A protein surface crowded with carboxylates poses a problem of solvation: a binder that covers it displaces water from charged groups and must offer something in return. The site considered here, on a MafI family immunity protein from an unclassified Comamonas, is largely helical and mixes glutamates with lysines and exposed nonpolar side chains. All structures and outcomes below come from computation, and none from measurement.

The target has the sequence: MKTTTYTCGDKMVVFGKVEDLLFQLIAELKTIFSEVELNEIQKFIDVAEYGLALETVIAIYLEEKKSISSKALNLIECLGAAMSMDVKSLLKGL

The starting design is a 69-residue minibinder: SREHRLRARDARNAIDENIGDPGALRRIRPFLRELRDAIRADPSLIEQRRQILERYANFLLSRIEAALQ

This is the structural model for those sequences.
Amino acid sequence: MKTTTYTCGDKMVVFGKVEDLLFQLIAELKTIFSEVELNEIQKFIDVAEYGLALETVIAIYLEEKKSISSKALNLIECLGAAMSMDVKSLLKGL
Amino acid sequence: SREHRLRARDARNAIDENIGDPGALRRIRPFLRELRDAIRADPSLIEQRRQILERYANFLLSRIEAALQ
Repeated sequence: MKTTTYTCGDKMVVFGKVEDLLFQLIAELKTIFSEVELNEIQKFIDVAEYGLALETVIAIYLEEKKSISSKALNLIECLGAAMSMDVKSLLKGL
Repeated sequence: SREHRLRARDARNAIDENIGDPGALRRIRPFLRELRDAIRADPSLIEQRRQILERYANFLLSRIEAALQ
């Protein structure tokens, strides 16, 4: 089985794909986010809190006024879709 | 909202540094409860941001409780 799926009520979640997308996002952010900021995100990934990891990326992006690439923004939107999160509302933030 | 996240991050760092010290963890616990209360009461937060910050604080409190048994 190439994907790990799990059903909770009406929801199906693909954990392997989410983590892969988060690794790609981290790679895109390495030149923009500090090591401290990247570590804050990685600590959530390490404990499989992928929603908090993504939410932390968005929070730092908005709070620190980071200049991130369109590829990074695409990855954030893909991760939001994969996790059923309304990232567009979060990106309007503050 | 930036202040709340930075306070949560500082608390997480303190938990990590003191994971083997139950007394220190018990001192961090009321700080996190106060932070969570402040997040809940902050009228300047939009609801999505409030929920993110509460999840952060609740995650850290759960880590403390697990470490204290």

The binder meets the target through its first and third helices. On the first, Arg2, Arg5, Arg9 and Arg12 face the target's Glu40, Glu63 and Glu64. On the third, Gln48, Arg49, Ile52, Arg55, Tyr56 and Phe59 span the surface from the target's Leu90 to its Phe44. Each trial edits the template, meaning the best design so far.

Introducing tyrosine in place of Arg5 sharply lowers the binder's predicted affinity. In the template, this first-helix arginine forms salt bridges with the target's Glu40, Glu63 and Glu64, whereas the variant cannot be placed on the target with confidence. A phenol presumably cannot stand in for a charged guanidinium that donates hydrogen bonds in several directions.

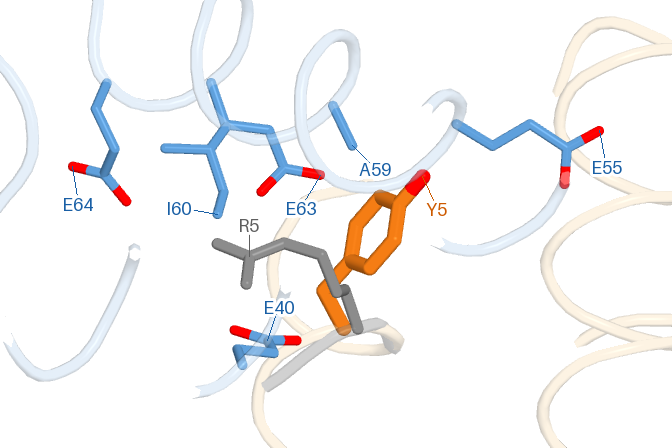
Tyrosine (orange) in place of Arg5 (gray), overlaid on the template's pose, with target residues in blue, including Glu40, Glu63 and Glu64. Each close-up shows one of several predicted models, with close polar atoms joined by dashes; the description keeps to bonds found in a majority of the models.

By the model's reckoning, the variant with glycine in place of Leu60 is a far stronger binder than the template. Neither residue at this third-helix position makes lasting contact with the target, so the effect appears indirect. The binder's Gln48 and Tyr56 gain hydrogen bonds to the target's Ser89 and Thr56, respectively, while its Arg12 stops packing against target Glu40 and bonding to that residue's backbone. Removing the leucine may let the helices settle differently. This variant becomes the template.

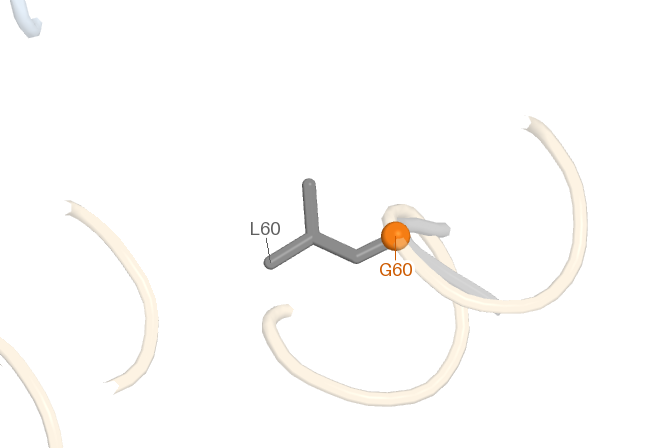
Glycine in place of Leu60, with no target residue near enough to draw.

With methionine in place of Arg55, the target is predicted to be engaged far worse than by the template. The arginine, on the third helix, lies against the target's Leu52 and pairs with its Glu55; the variant has no reliable binding geometry. Methionine could supply nonpolar contact, so the missing salt bridge is a plausible cause.

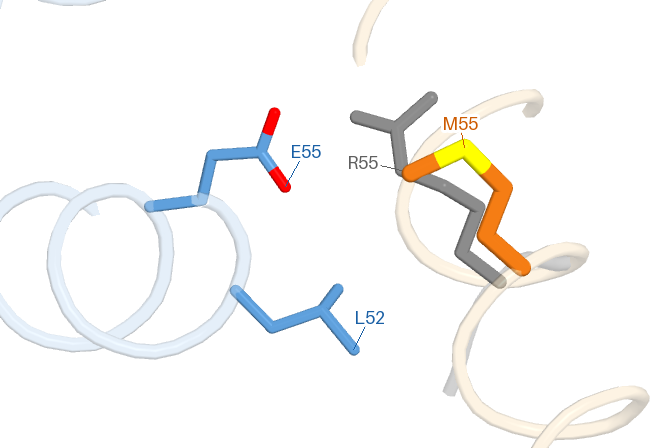
Methionine in place of Arg55, overlaid on the template's pose beside target Leu52 and Glu55.

The expectation for tryptophan in place of Gln48 is that binding stays about the same. The glutamine hydrogen-bonds to the target's Ser89 and touches its Leu90. The indole instead spreads over target Leu62, Leu90, Gly93 and Leu94, with a hydrogen bond to the backbone of Leu94. The wider contact may merely offset what is given up, and the edit is not retained.

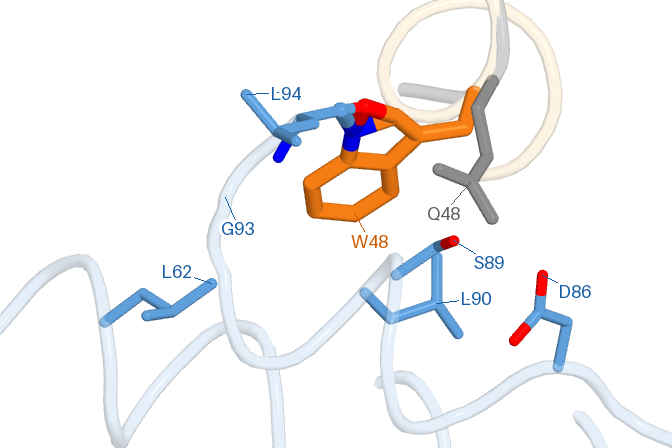
Tryptophan in place of Gln48, among target Leu62, Ser89, Leu90, Gly93 and Leu94.

In the prediction, alanine in place of Arg49 together with tyrosine in place of Arg55 renders the binder much less sticky toward the target. In the template, Arg49 only grazes the target's Ala59 and Glu63, while Arg55 pairs with its Glu55. No trustworthy complex emerges once both charges leave the third helix, and the loss cannot be apportioned between the edits.

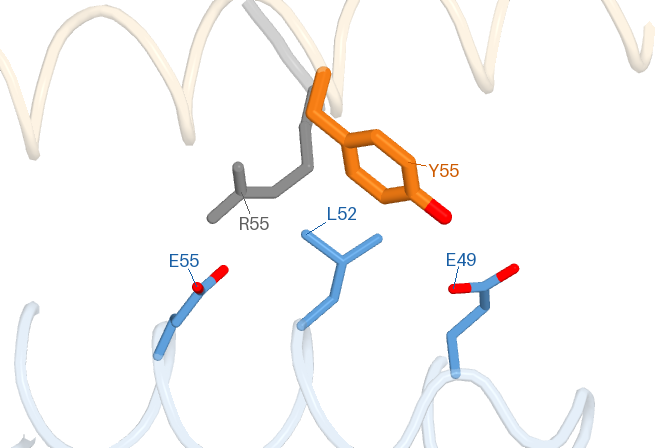
Tyrosine in place of Arg55, overlaid on the template's pose near target Glu49, Leu52 and Glu55.

Introducing asparagine in place of Arg5 greatly lowers the computed affinity, and the binder's position becomes uncertain. Asparagine can donate hydrogen bonds, but it is neutral and probably too short to link the target's Glu40, Glu63 and Glu64 as arginine does.

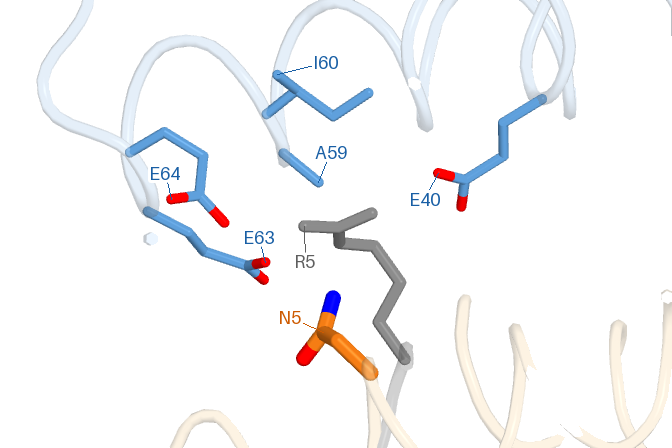
Asparagine in place of Arg5, overlaid on the template's pose near target Glu40, Glu63 and Glu64.

As modelled, the variant with lysine in place of Arg49 is a far weaker binder than the template. The charge is conserved and the arginine only brushes the target's Ala59 and Glu63, yet the variant finds no convincing placement. Such slight contacts do not explain so large a loss.

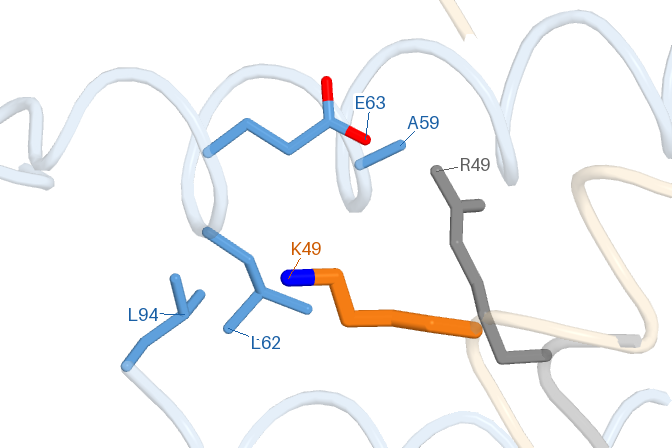
Lysine in place of Arg49, near target Ala59, Leu62, Glu63 and Leu94.

With valine in place of Arg5, the modelled engagement of the target is far worse, and no dependable arrangement is found. A short, branched hydrocarbon offers nothing to the target's Glu40, Glu63 and Glu64, which likely lose their salt bridges without compensation.

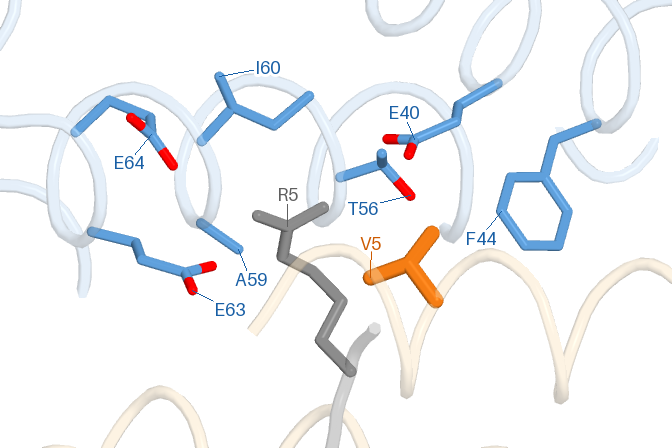
Valine in place of Arg5, with target Glu40, Phe44, Ile60, Glu63 and Glu64.

Tyrosine in place of Arg2 is expected to weaken binding greatly. Near the start of the first helix, the ring still rests on the target's Glu63, but the salt bridge to its Glu64 is gone. The hydrogen bonds from binder Gln48 and Tyr56 to target Ser89 and Thr56 also disappear. Packing alone seems insufficient at this acidic spot.

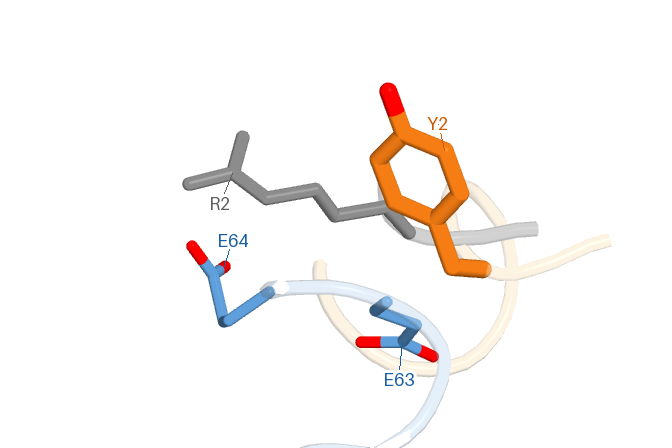
Tyrosine in place of Arg2, beside target Glu63 and Glu64.

Lysines in place of both Ile52 and Arg55 leave the binder far less adherent in the prediction. Both original residues contact the target's Glu55, the isoleucine by packing and the arginine by a salt bridge, and the variant has no well-defined pose. Extra positive charge near a glutamate is apparently not enough, although either edit could be responsible.

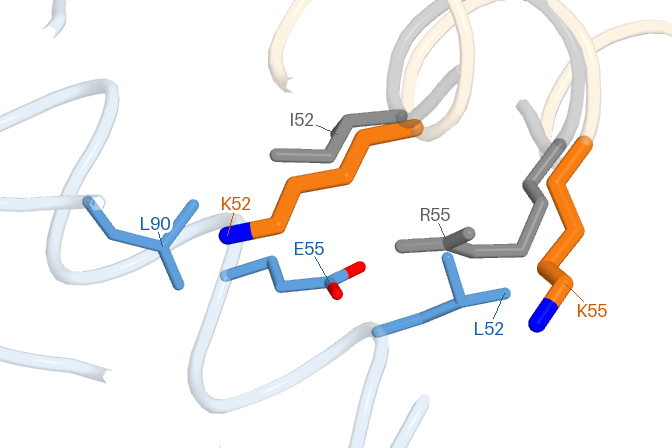
Lysines in place of Ile52 and Arg55, overlaid on the template's pose near target Leu52, Glu55 and Leu90.

Introducing leucine in place of Arg12 and valine in place of Ile52 lowers the predicted affinity. Leucine keeps the contact with the target's Phe44 but forfeits the salt bridge to its Glu40, while valine touches target Glu55 as isoleucine does. Elsewhere, binder Ser1 and Tyr56 gain hydrogen bonds to target Glu63 and Glu40, while binder Gln48 and Tyr56 part from target Ser89 and Leu52. The lost salt bridge is a reasonable suspect, but this trial does not isolate it.

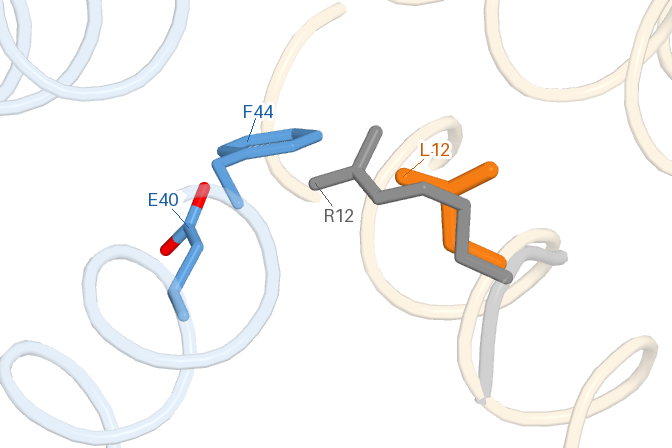
Leucine in place of Arg12, beside target Glu40 and Phe44.

The model rates the variant with leucine in place of Arg9 a much weaker binder than the template. This first-helix arginine lies against the target's Glu40, and without it the binder cannot be confidently positioned. Although it forms no salt bridge, its long, cationic side chain may suit the acidic surroundings.

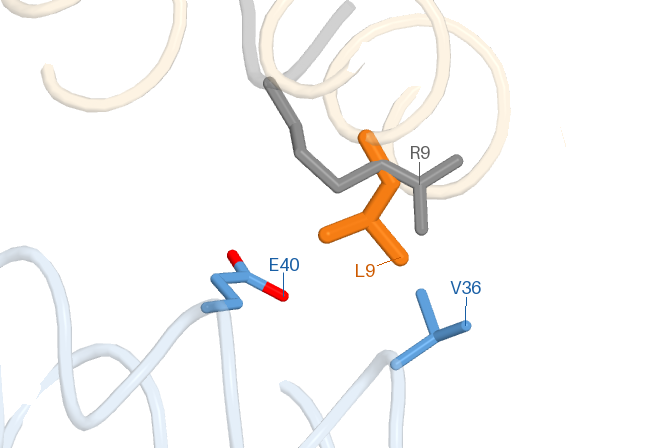
Leucine in place of Arg9, near target Val36 and Glu40.

With lysine in place of Arg5, predicted engagement is far poorer than the template's, and the geometry of the complex is unresolved. Since lysine keeps the charge, bridging the target's Glu40, Glu63 and Glu64 probably also requires the reach and broad, planar shape of guanidinium. This reading also fits the tyrosine, asparagine and valine variants.

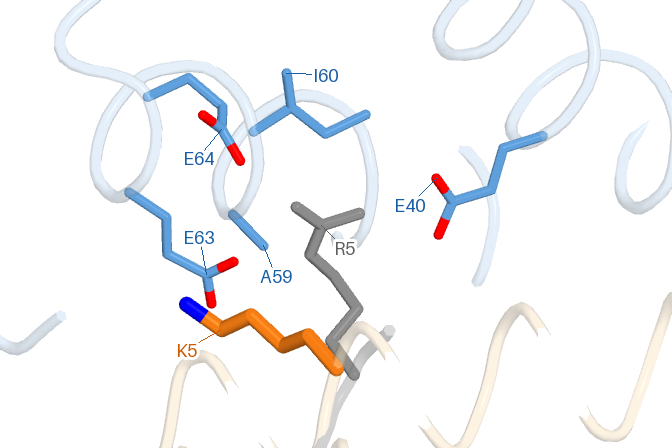
Lysine in place of Arg5, overlaid on the template's pose near target Glu40, Glu63 and Glu64.

Methionine in place of Arg9, combined with lysine in place of Arg49, is expected to weaken binding severely. Methionine keeps the contact with the target's Glu40 and adds its Phe44, and lysine packs against target Leu62 and Glu63, where arginine made only glancing contact. However, binder Arg5 loses its salt bridge to target Glu64, binder Gln48 loses its hydrogen bond, and binder Arg12 approaches the like-charged target Lys43. These changes may outweigh the added packing, and the lysine edit is already costly alone.

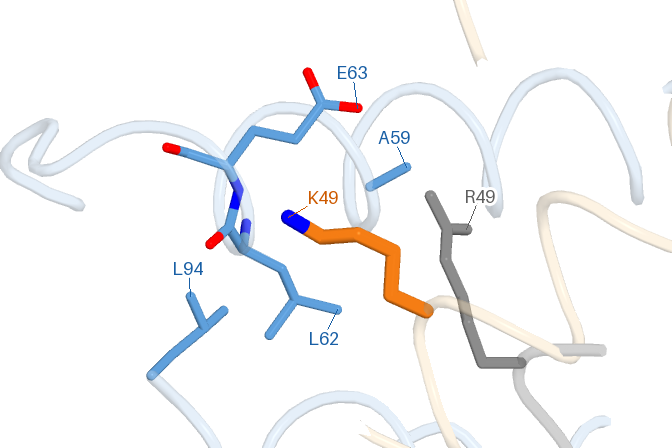
Lysine in place of Arg49, with target Ala59, Leu62, Glu63 and Leu94.

In the computed complex, valine in place of Gln48 and glycine in place of Gln51 render the binder stickier toward the target. Valine gives up the hydrogen bond to the target's Ser89 but stays against its Leu90, a suitable nonpolar partner; position 51 has no persistent contact before or after. Binder Ser1 gains a hydrogen bond to target Glu63, and binder Arg5 and Phe59 gain packing against target Ile60 and Leu52. A small reseating of the interface may be responsible, with neither edit separately creditable. Both pass into the template.

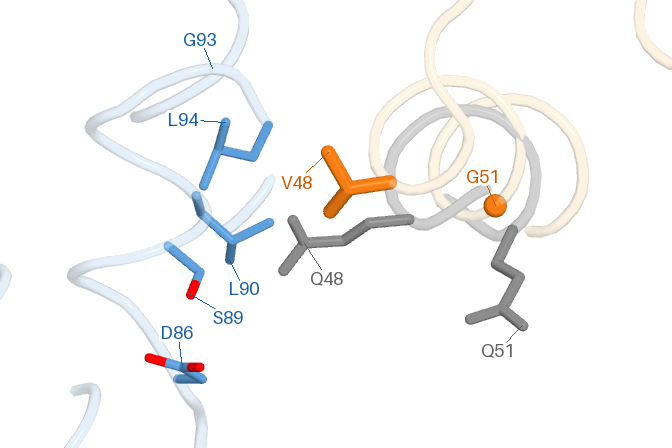
Valine in place of Gln48 and glycine in place of Gln51, near target Ser89, Leu90 and Leu94.

Introducing valine in place of Ile46 keeps the predicted affinity about level. The shorter loop residue no longer reaches the target's Leu94, and binder Ser1 loses its hydrogen bond to target Glu63. Both contacts seem dispensable, and the template keeps its isoleucine.

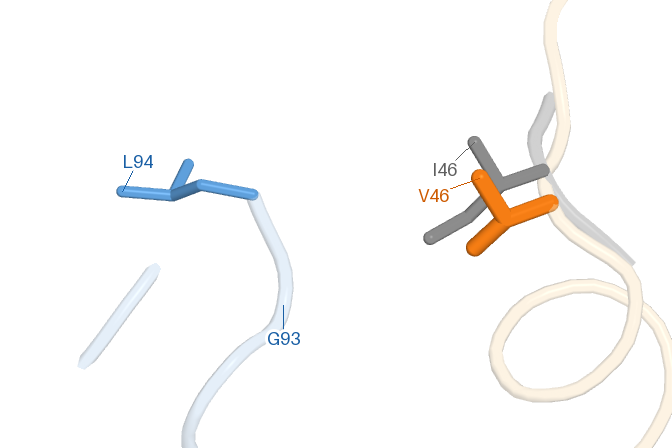
Valine in place of Ile46, near target Gly93 and Leu94.

By the model's estimate, the variant with lysine in place of Phe59 binds far more weakly than the template. The third-helix ring sits against the target's Phe44, Val47, Glu49 and Leu52. Lysine gains a salt bridge to that glutamate but abandons target Phe44 and Val47, suggesting that an ion pair does not repay uncovering this hydrophobic patch.

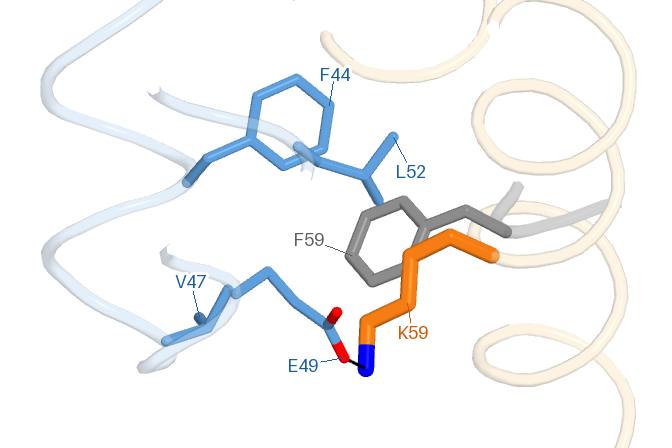
Lysine in place of Phe59, among target Phe44, Val47, Glu49 and Leu52.

With glycine in place of Arg9, the target is predicted to be engaged far less well, and no secure pose is obtained. Glycine removes the side chain that meets the target's Glu40 and may also loosen the helix. Because helix-friendly leucine fares poorly too, loss of the arginine itself is the simpler explanation.

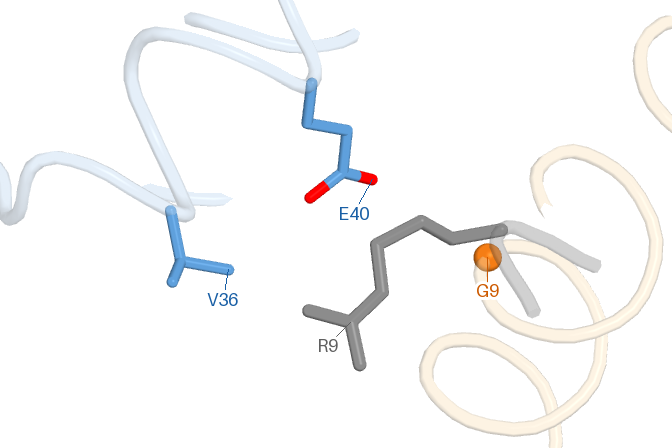
Glycine in place of Arg9, overlaid on the template's pose near target Val36 and Glu40.

Valine in place of Ile52 is expected to strengthen binding. The smaller side chain still lies against the target's Glu55 and no longer touches its Leu90. It may ease the fit of the third helix, though the contacts give no clear reason. The edit is kept. It also points to leucine in place of Arg12 as the liability in the earlier pairing, albeit on a different template.

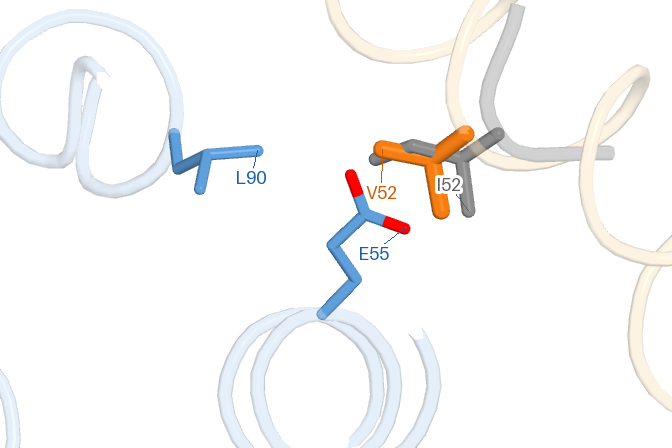
Valine in place of Ile52, beside target Glu55 and Leu90.

The best design overall thus carries valine in place of Gln48 and Ile52, and glycine in place of Gln51 and Leu60. Its interface is confidently modelled, and it is predicted to bind far better than the starting design.

Its sequence is: SREHRLRARDARNAIDENIGDPGALRRIRPFLRELRDAIRADPSLIEVRRGVLERYANFGLSRIEAALQ

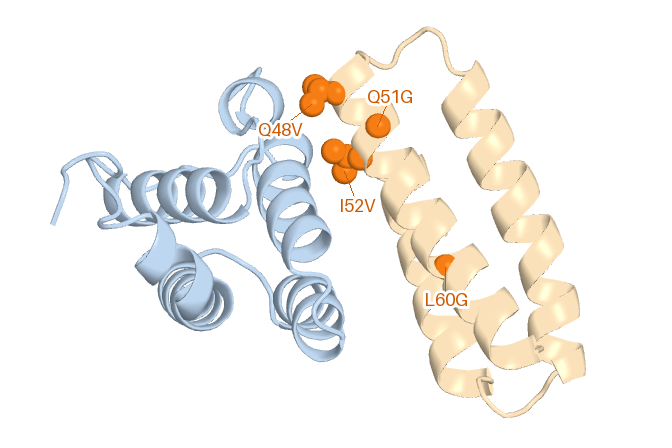
The final complex, with the target pale blue, the binder pale orange and the side chains that differ from the start as orange spheres.

Against this target, the predictions favor arginines facing the glutamates: binder Arg5 among target Glu40, Glu63 and Glu64, binder Arg2 at target Glu64, binder Arg9 at target Glu40, and binder Arg55 at target Glu55. They also favor keeping the binder's Arg49 and, less certainly, its Arg12. Neutral replacements at these positions are best avoided, and even lysine is disfavored at positions 5 and 49. The patch formed by the target's Phe44, Val47 and Leu52 is better served by a large nonpolar side chain, here binder Phe59 with Tyr56 alongside, than by an added charge. Along the rest of the third helix, the predictions favor smaller residues: valine at 52, glycine at 60, and valine at 48 together with glycine at 51.